The target is the non-heme iron oxygenase ferredoxin subunit from a Euryarchaeota archaeon.

Target sequence: MGDSGVRRSVRVDAGPESDVPEGTATCATLGQRAVALFKVGGKVYCLDNRCTHLGGPLCEGDLDDHVVQCPLHGSRFDVRTGQVVGPPARTPVRSYPAGVDGGRVWVDLP

Starting antibody Fv, with its heavy chain (HC) and light chain (LC) each numbered sequentially: VH: QVQLVQSGAEVKKPGASVKVSCKASGYTSDKSYDHWVRQAPGQGLEWMGRISLYSGNAKYAPRLQDRVTMTRDTSTSTVYMELSSLRSEDTAVYYCARVVFGDDYSSDYWGQGTTVTVSS VL: DVVMTQSPLSLPVTLGQPASISCKSSQSLSNSNGGYFLNWFQQRPGQSPRRLIYELSNRDSGVPDRFSGSGSGTDFTLKISRVEAEDVGVYYCMQILQVPYTFGQGTRLEIK

Backbone model:
């Protein structure tokens, strides 16, 4: 961890890659933080689980390519960035760096 | 005005499969989910799953996931629910329901229901 | 699974009088953004269900203003300020927080 514990993200293990199926959203809790994991083209992405419209659970959403649609009101977000790509949400969802190493998912949390 | 019309009643033997259709008319939105809900005689409502009209992907109730398949045909505006390995406790009215999202609202529409009877 | 518990299960009401239906969830259906993951449905005799109230208190189009929803946390109420003959049927609450979405047992409203 060196000198990064106060000012840098902490990399956490989010479990085996096999728990995150291609083309789906998966629910995960990392410590106290509820997140949504997405696998597209073998790459894993991570967003906060709460839609910025009214808190719908993005891990229960519909994923098509890199776009997740919230199950409550159909807000759409780019899973790579958390940016809004369809209403009614108007602000981005927080994204976290994520990936796969040695068959396991990692996520960088602040 | 959205209208959902389901296929007709079915009588099946245990172990068979049933495929119920739900055809929409008056619909032009790419923002919707189709839900399937069933109701056994004299009982309440049970959610079975949903399919996205956006992607065609579905999510199922865990206790049914090994026996239920939902598919769509966008060219005919029709959604299908197939339930396999039927048991007597699958006797129910099966409803399709479509949730349509607008910018500031959501609306739901229900089919008329399809009675499925499973008896030896 | 989130368990939804309704009371009463049978509700005889005099025409023109108010009615109140309780729904309790096994876990909170609210969030910090002010959203509520609770809907109410009506099923008239021999008909398909229809949604009355979505996300706690929003009436669907065409639903009379005598219907209202309220509550917070795990405790929710559907009220009918003045029951009319057309309100006969079964009322269900439903949580939409997480899959599987689940309904309460239903409350049968009858005119006595």
């Amino acid at each position: 961890m060196g000198d990064s514990g106060v000012r840098r993200s902490v990399r956490v293990d989010a479990g085996p890659e096999s728990d995150v199926p291609e083309g789906t959203a998966t629910c995960a809790t990392l410590g106290q933080r509820a997140v949504a994991l997405f696998k597209v083209g073998g790459k894993v992405y991570c967003l906060d689980n709460r839609c910025t419209h009214l808190g719908g659970p993005l891990c229960e959403g519909d994923l098509d390519d890199h776009v997740v649609q919230c199950p409550l009101h159909g807000s759409r977000f780019d899973v790579r960035t958390g940016q809004v790509v369809g209403p009614p949400a108007r602000t981005p969802v927080r994204s976290y760096p994520a990936g796969v190493d040695g068959g396991r998912v990692w996520v960088d949390l602040p | 005005q959205v209208q959902l019309v389901q296929s007709g009643a079915e009588v099946k033997k245990p172990g068979a499969s049933v495929k119920v259709s739900c055809k929409a008319s008056g619909y032009t939105s790419d923002k919707s989910y189709d839900h399937w809900v069933r109701q056994a005689p004299g009982q309440g409502l049970e959610w079975m799953g949903r399919i996205s009209l956006y992607s065609g992907n579905a999510k199922y109730a865990p206790r049914l996931q090994d026996r239920v398949t939902m598919t769509r045909d966008t060219s005919t505006s029709t959604v299908y629910m197939e339930l396999s390995s039927l048991r007597s406790e699958d006797t129910a009215v099966y409803y399709c329901a479509r949730v349509v999202f607008g910018d500031d609202y959501s609306s739901d529409y229900w089919g008329q229901g399809t009675t499925v009877t499973v008896s030896s | 699974d989130v368990v939804m518990t309704q009371s009463p299960l049978s509700l005889p009401v005099t025409l023109g009088q108010p009615a109140s239906i309780s729904c309790k969830s096994s876990q909170s259906l609210s969030n910090s953004n002010g959203g509520y993951f609770l809907n109410w449905f009506q099923q008239r005799p021999g008909q398909s269900p229809r949604r009355l109230i979505y996300e706690l208190s929003n009436r669907d189009s065409g639903v009379p203003d005598r219907f209202s929803g309220s509550g917070s946390g795990t405790d929710f109420t559907l009220k009918i300020s003045r029951v009319e003959a057309e309100d006969v049927g079964v009322y269900y609450c439903m949580q939409i927080l997480q899959v599987p979405y689940t309904f309460g047992q239903g409350t049968r409203l009858e005119i006595k």

All structures and binding outcomes here are computational predictions, and none has been measured.

HC R50→K, in CDR-H2, leaves predicted binding about level with the starting design, which remains the reference. The arginine hydrogen-bonds to the backbone of target E60, whereas the lysine only grazes target P71. HC Y33 also loses its contacts with target Q69. The losses cost little, perhaps because lysine keeps a long, positive side chain near the target's acidic E60 and D62.

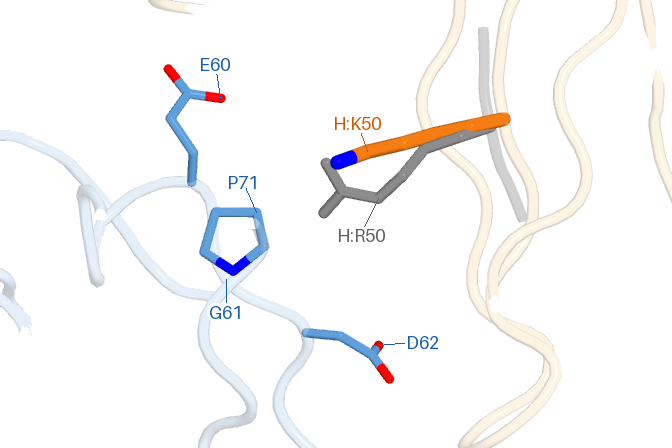
HC R50→K is shown with the old side chain in gray, the new one in orange, and target E60, G61, D62 and P71 in blue. Only one of the repeated predictions is pictured each time, with dashes for its possible hydrogen bonds; the text follows the consensus of the predictions, so the two can differ.

With LC E55→S, in CDR-L2, the modelled interaction gets weaker, and the mutation is dropped. The glutamate lies against target H73 and hydrogen-bonds to it, while serine appears too short to do either. Farther away, the salt bridge from HC D30 to target R76 also disappears.

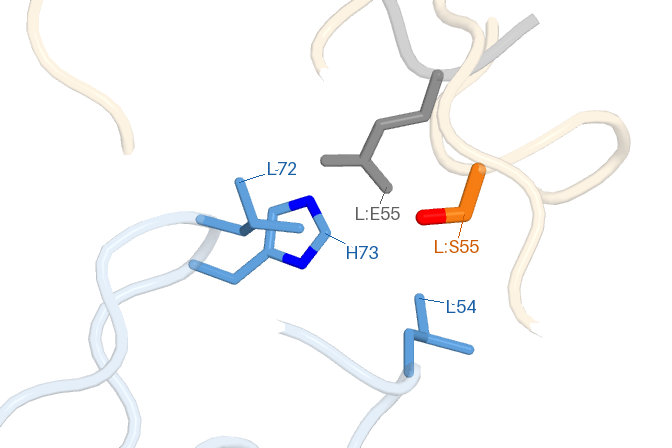
LC E55→S is shown with target L54, L72 and H73.

LC G35→N, in CDR-L1, is expected to help, and this mutant becomes the reference. Both glycine and asparagine make only glancing contact with target L54, so the contacts do not explain the gain.

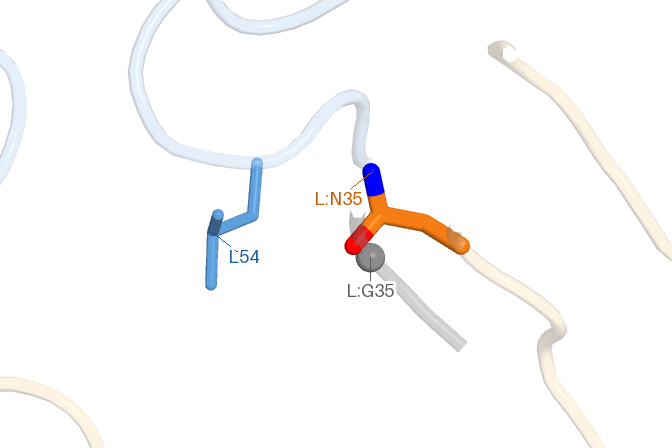
LC G35→N is shown beside target L54.

Predicted binding is much weaker with HC R50→V, so the arginine stays. The mutant cannot be placed reliably on the target, leaving no new contacts to compare with arginine's bond to the target E60 backbone. Since lysine is tolerated here, the short, branched valine probably lacks the necessary reach, positive charge or both.

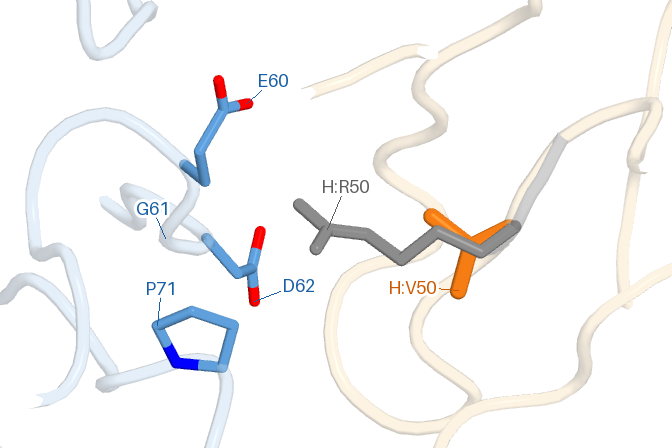
HC R50→V is laid onto the earlier design's pose, with target E60, G61, D62 and P71.

The modelled interaction gets stronger with LC V99→A, in CDR-L3, which joins LC N35 in the reference. Alanine gives up valine's packing against target E60 but keeps the hydrogen bond from its own backbone to that residue. Meanwhile, HC Y33 and HC R50 gain bonds to the target backbone at D62 and G61, respectively. Less hydrophobic bulk beside the charged glutamate may let the heavy chain settle better against this stretch.

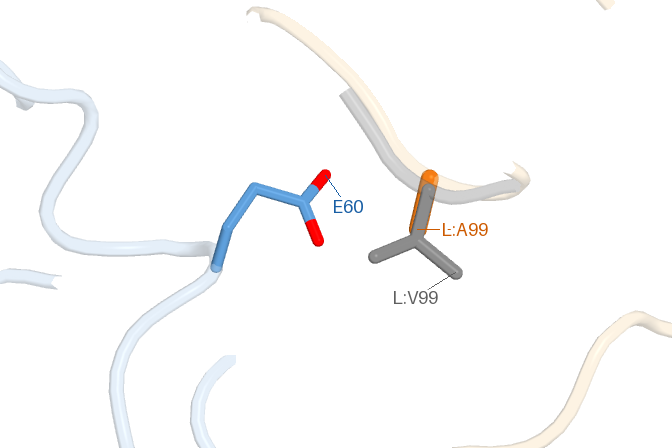
LC V99→A is shown beside target E60.

HC S55→Y, in CDR-H2, is expected to hurt badly and is not kept. Serine hydrogen-bonds to target D62 and sits against D64. Tyrosine spreads over target D62, D64 and Q69 and bonds to Q69, but the serine's bond to D62 goes, as does the one from HC N57. New interactions with D62 from HC Y33 and HC R50 do not compensate, suggesting that the ring disturbs a closely fitted polar network.

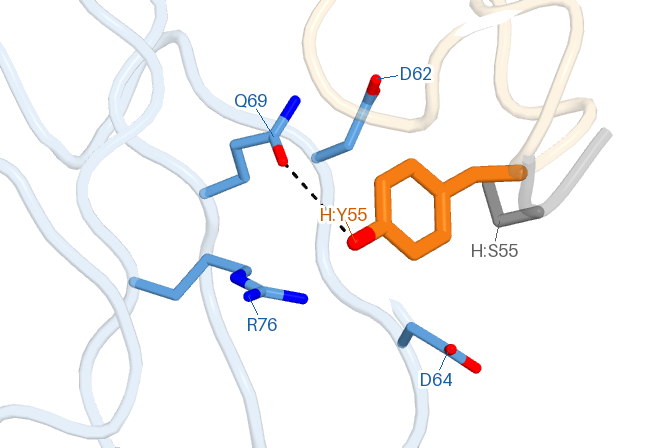
HC S55→Y is shown with target D62, D64, Q69 and R76.

For HC F101→W / LC N31→E, predicted binding is much weaker, and the reference stands. In CDR-H3, phenylalanine covers target P71 through G74; tryptophan adds a bond to the H73 backbone but loses P71. In CDR-L1, asparagine bonds to the backbone of target N49 and G55, whereas glutamate rests against target R50 without forming a salt bridge. HC D104 also loses its bond to target H53. Either mutation could be responsible.

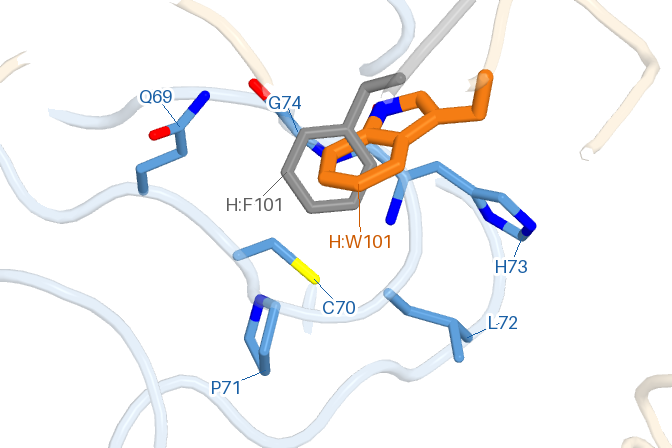
HC F101→W is shown with target Q69, C70, P71, L72, H73 and G74.

HC S52→Y / LC Y101→F makes the modelled interaction far weaker, and neither mutation is retained. In the reference, HC S52 in CDR-H2 sits against target D62 and hydrogen-bonds to it, while LC Y101 in CDR-L3 only skims target E60 and P71. The mutant has no dependable binding arrangement. Crowding near D62 is plausible, but the loss of the light-chain hydroxyl cannot be ruled out as a cause.

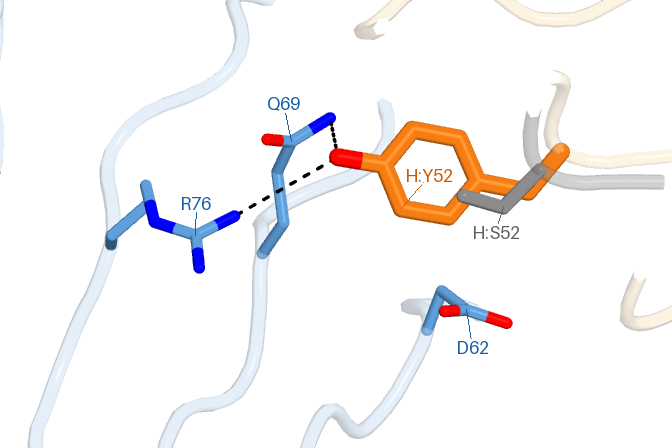
HC S52→Y is shown with target D62, Q69 and R76.

The pair HC S106→D / LC Y101→F is expected to hurt greatly and is set aside. HC S106, in CDR-H3, lightly brushes target L72 and H73, and LC Y101 is similarly peripheral; neither replacement holds a consistent target contact. Hydrogen bonds from HC D104 to target H53 and from LC N31 to target N49 vanish, so the damage may be indirect. LC Y101→F is shared with the previous mutant, which makes it suspect without isolating its effect.

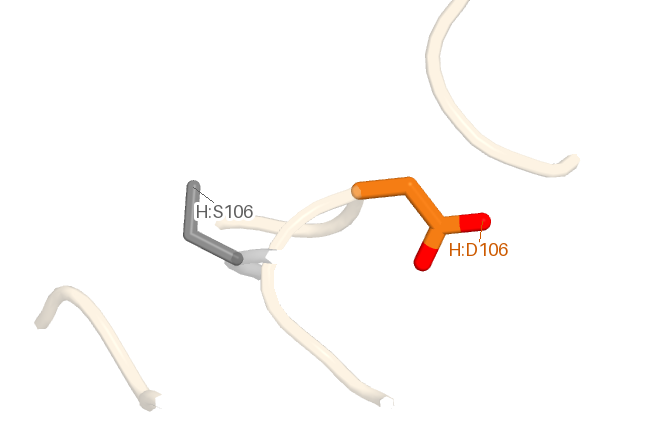
HC S106→D is shown with the old binder laid onto the new pose and no target residue near enough to draw.

With HC D30→E / HC R50→Y, predicted binding is far weaker, and the reference is unchanged. HC D30, in CDR-H1, forms a salt bridge with target R76, while HC R50 bonds to the backbone of target E60 and G61 and lies against D62. The mutant's placement is too uncertain for its contacts to be read. Losing the positive side chain would fit the valine result, although the longer acid at HC 30 may contribute.

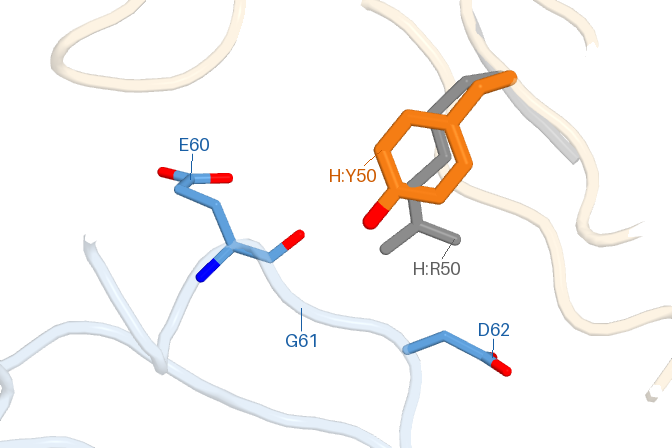
HC R50→Y is laid onto the earlier design's pose, with target E60, G61 and D62.

LC F37→Y, in CDR-L1, weakens the modelled interaction, so phenylalanine stays. Both rings lie against target G55, G56 and L72, and tyrosine adds contact with P57 and a bond to the G55 backbone. However, LC N31 loses its bond to target N49, LC E55 its packing with target L72, and LC L97 its packing with target P57. Accommodating the hydroxyl seems to cost the neighbors more than the new contacts return.

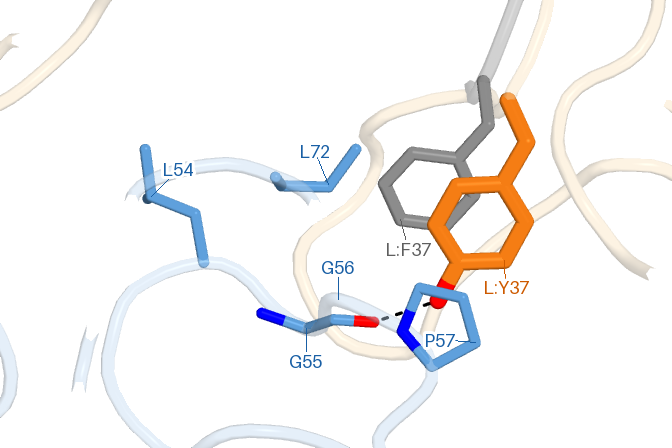
LC F37→Y is shown with target L54, G55, G56, P57 and L72.

Predicted binding is weaker for HC Y33→G, in CDR-H1, and it is not carried forward. Tyrosine fits against target D62, Q69 and P71 and bonds to the backbone of the first two. Glycine makes no lasting contact, and HC N57 also loses its bond to target D62. Removing the ring probably leaves a gap that nearby adjustments cannot fill.

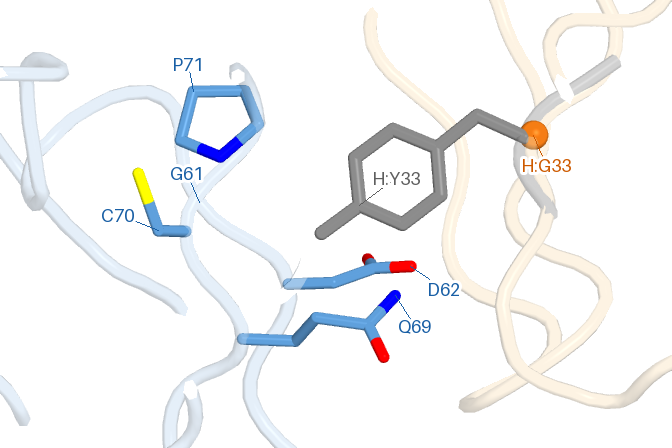
HC Y33→G is shown with target G61, D62, Q69, C70 and P71.

HC Y54→R / LC N33→D is expected to help, and both mutations enter the reference. In CDR-L1, aspartate turns a marginal contact with target R50 into a salt bridge. In CDR-H2, arginine gives up tyrosine's packing with target D64 and sits near the like charge of target R76. Elsewhere, HC R50 gains a salt bridge to target D62, and HC F101 reaches target Q69. The light-chain charge pair is the more obvious explanation, but neither mutation is tested alone.

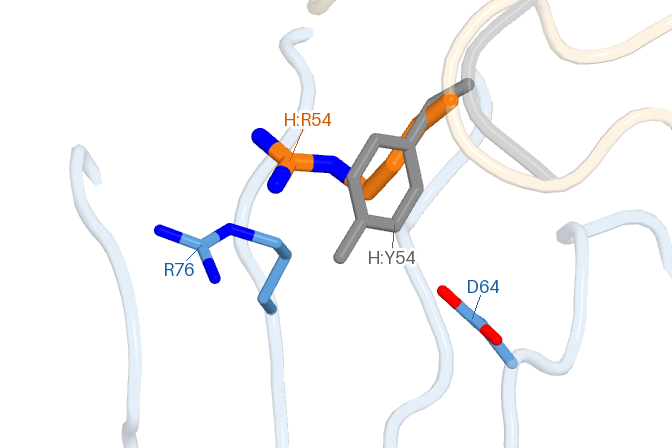
HC Y54→R is shown with target D64 and R76.

The modelled interaction is essentially unchanged by HC Y33→F, and the reference keeps its tyrosine. Phenylalanine loses the hydrogen bonds to the target backbone but still fits against target D62, Q69 and P71. Read alongside the glycine mutant, this suggests that the ring matters more than its hydroxyl.

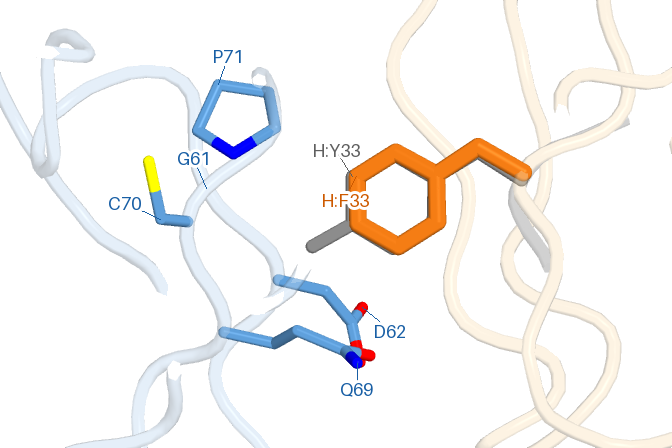
HC Y33→F is shown with target G61, D62, Q69, C70 and P71.

HC N57→Y / LC E55→S gives much weaker predicted binding and is discarded. In CDR-H2, asparagine hydrogen-bonds to target D62 and the L63 backbone, whereas tyrosine merely leans on D62. The light-chain serine loses glutamate's hold on target L72 and H73. HC R54 gains a salt bridge to target D64, but HC R50 loses its bridge to D62. LC E55→S is unfavorable alone in an earlier reference, and the larger drop here suggests, without proving, an added cost from the tyrosine.

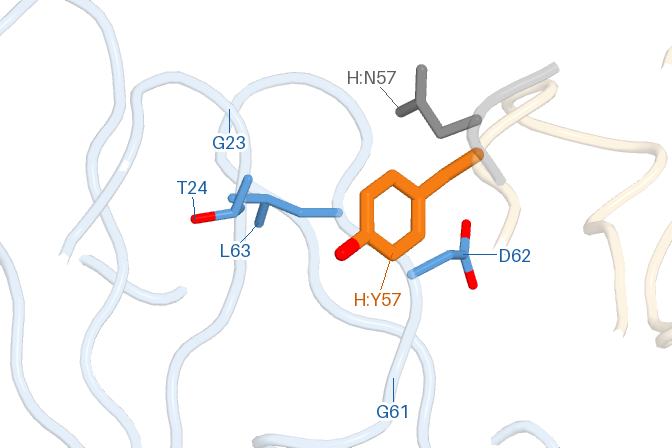
HC N57→Y is shown with target G23, T24, G61, D62 and L63.

HC Y105→R, in CDR-H3, is expected neither to help nor to hurt, and the reference stays as it is. Both side chains only just reach target H73, which may be why exchanging a ring for a charge matters so little.

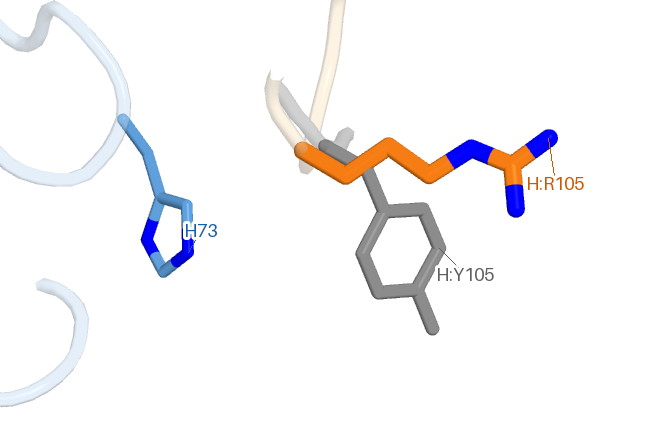
HC Y105→R is shown beside target H73.

The best design overall carries HC Y54→R / LC N33→D / LC G35→N / LC V99→A. Its predicted binding is much stronger than that of the starting design, and its interface is modelled with confidence.

Final sequence: VH: QVQLVQSGAEVKKPGASVKVSCKASGYTSDKSYDHWVRQAPGQGLEWMGRISLRSGNAKYAPRLQDRVTMTRDTSTSTVYMELSSLRSEDTAVYYCARVVFGDDYSSDYWGQGTTVTVSS VL: DVVMTQSPLSLPVTLGQPASISCKSSQSLSNSDGNYFLNWFQQRPGQSPRRLIYELSNRDSGVPDRFSGSGSGTDFTLKISRVEAEDVGVYYCMQILQAPYTFGQGTRLEIK

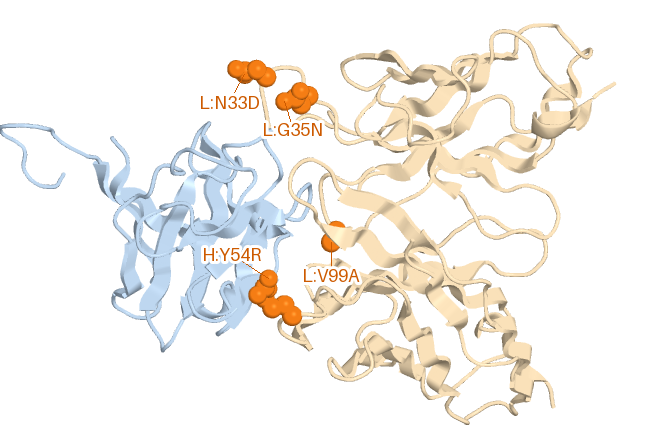
The whole final complex is shown with the target in pale blue, the binder in pale orange, and side chains that differ from the start as orange spheres.

Against the target's acidic E60, D62 and D64, the predictions favor positive charges and compact polar side chains. HC R50 and HC K59 form the salt bridges, and lysine is tolerated at HC 50 in the starting design. HC S52, S55 and N57 cluster around target D62. At LC 99, which bonds to target E60 through its backbone, alanine is preferred to valine.

Along target Q69 to G74 and the loop around G55, the models favor aromatic rings bordered by hydrogen bonds. The rings are tyrosine or phenylalanine at HC 33, and phenylalanine at HC 101 and LC 37. LC E55 supplies the reach to bond with target H73, while LC N31 and N35 bond to the target backbone at G55 and L54 in the final complex. LC D33 pairs with target R50, though its benefit is seen only together with HC R54.

The predictions argue against valine at HC 50, a bulky ring at HC 55, removing the ring at HC 33, shortening LC E55, and adding a hydroxyl to LC F37. Tyrosine at HC 50, 52 or 57 is also suspect, as are the other mutations in the unfavorable pairs, but their separate costs are unknown. Overall, the models favor preserving the polar network around target D62 over gaining contacts there through added bulk.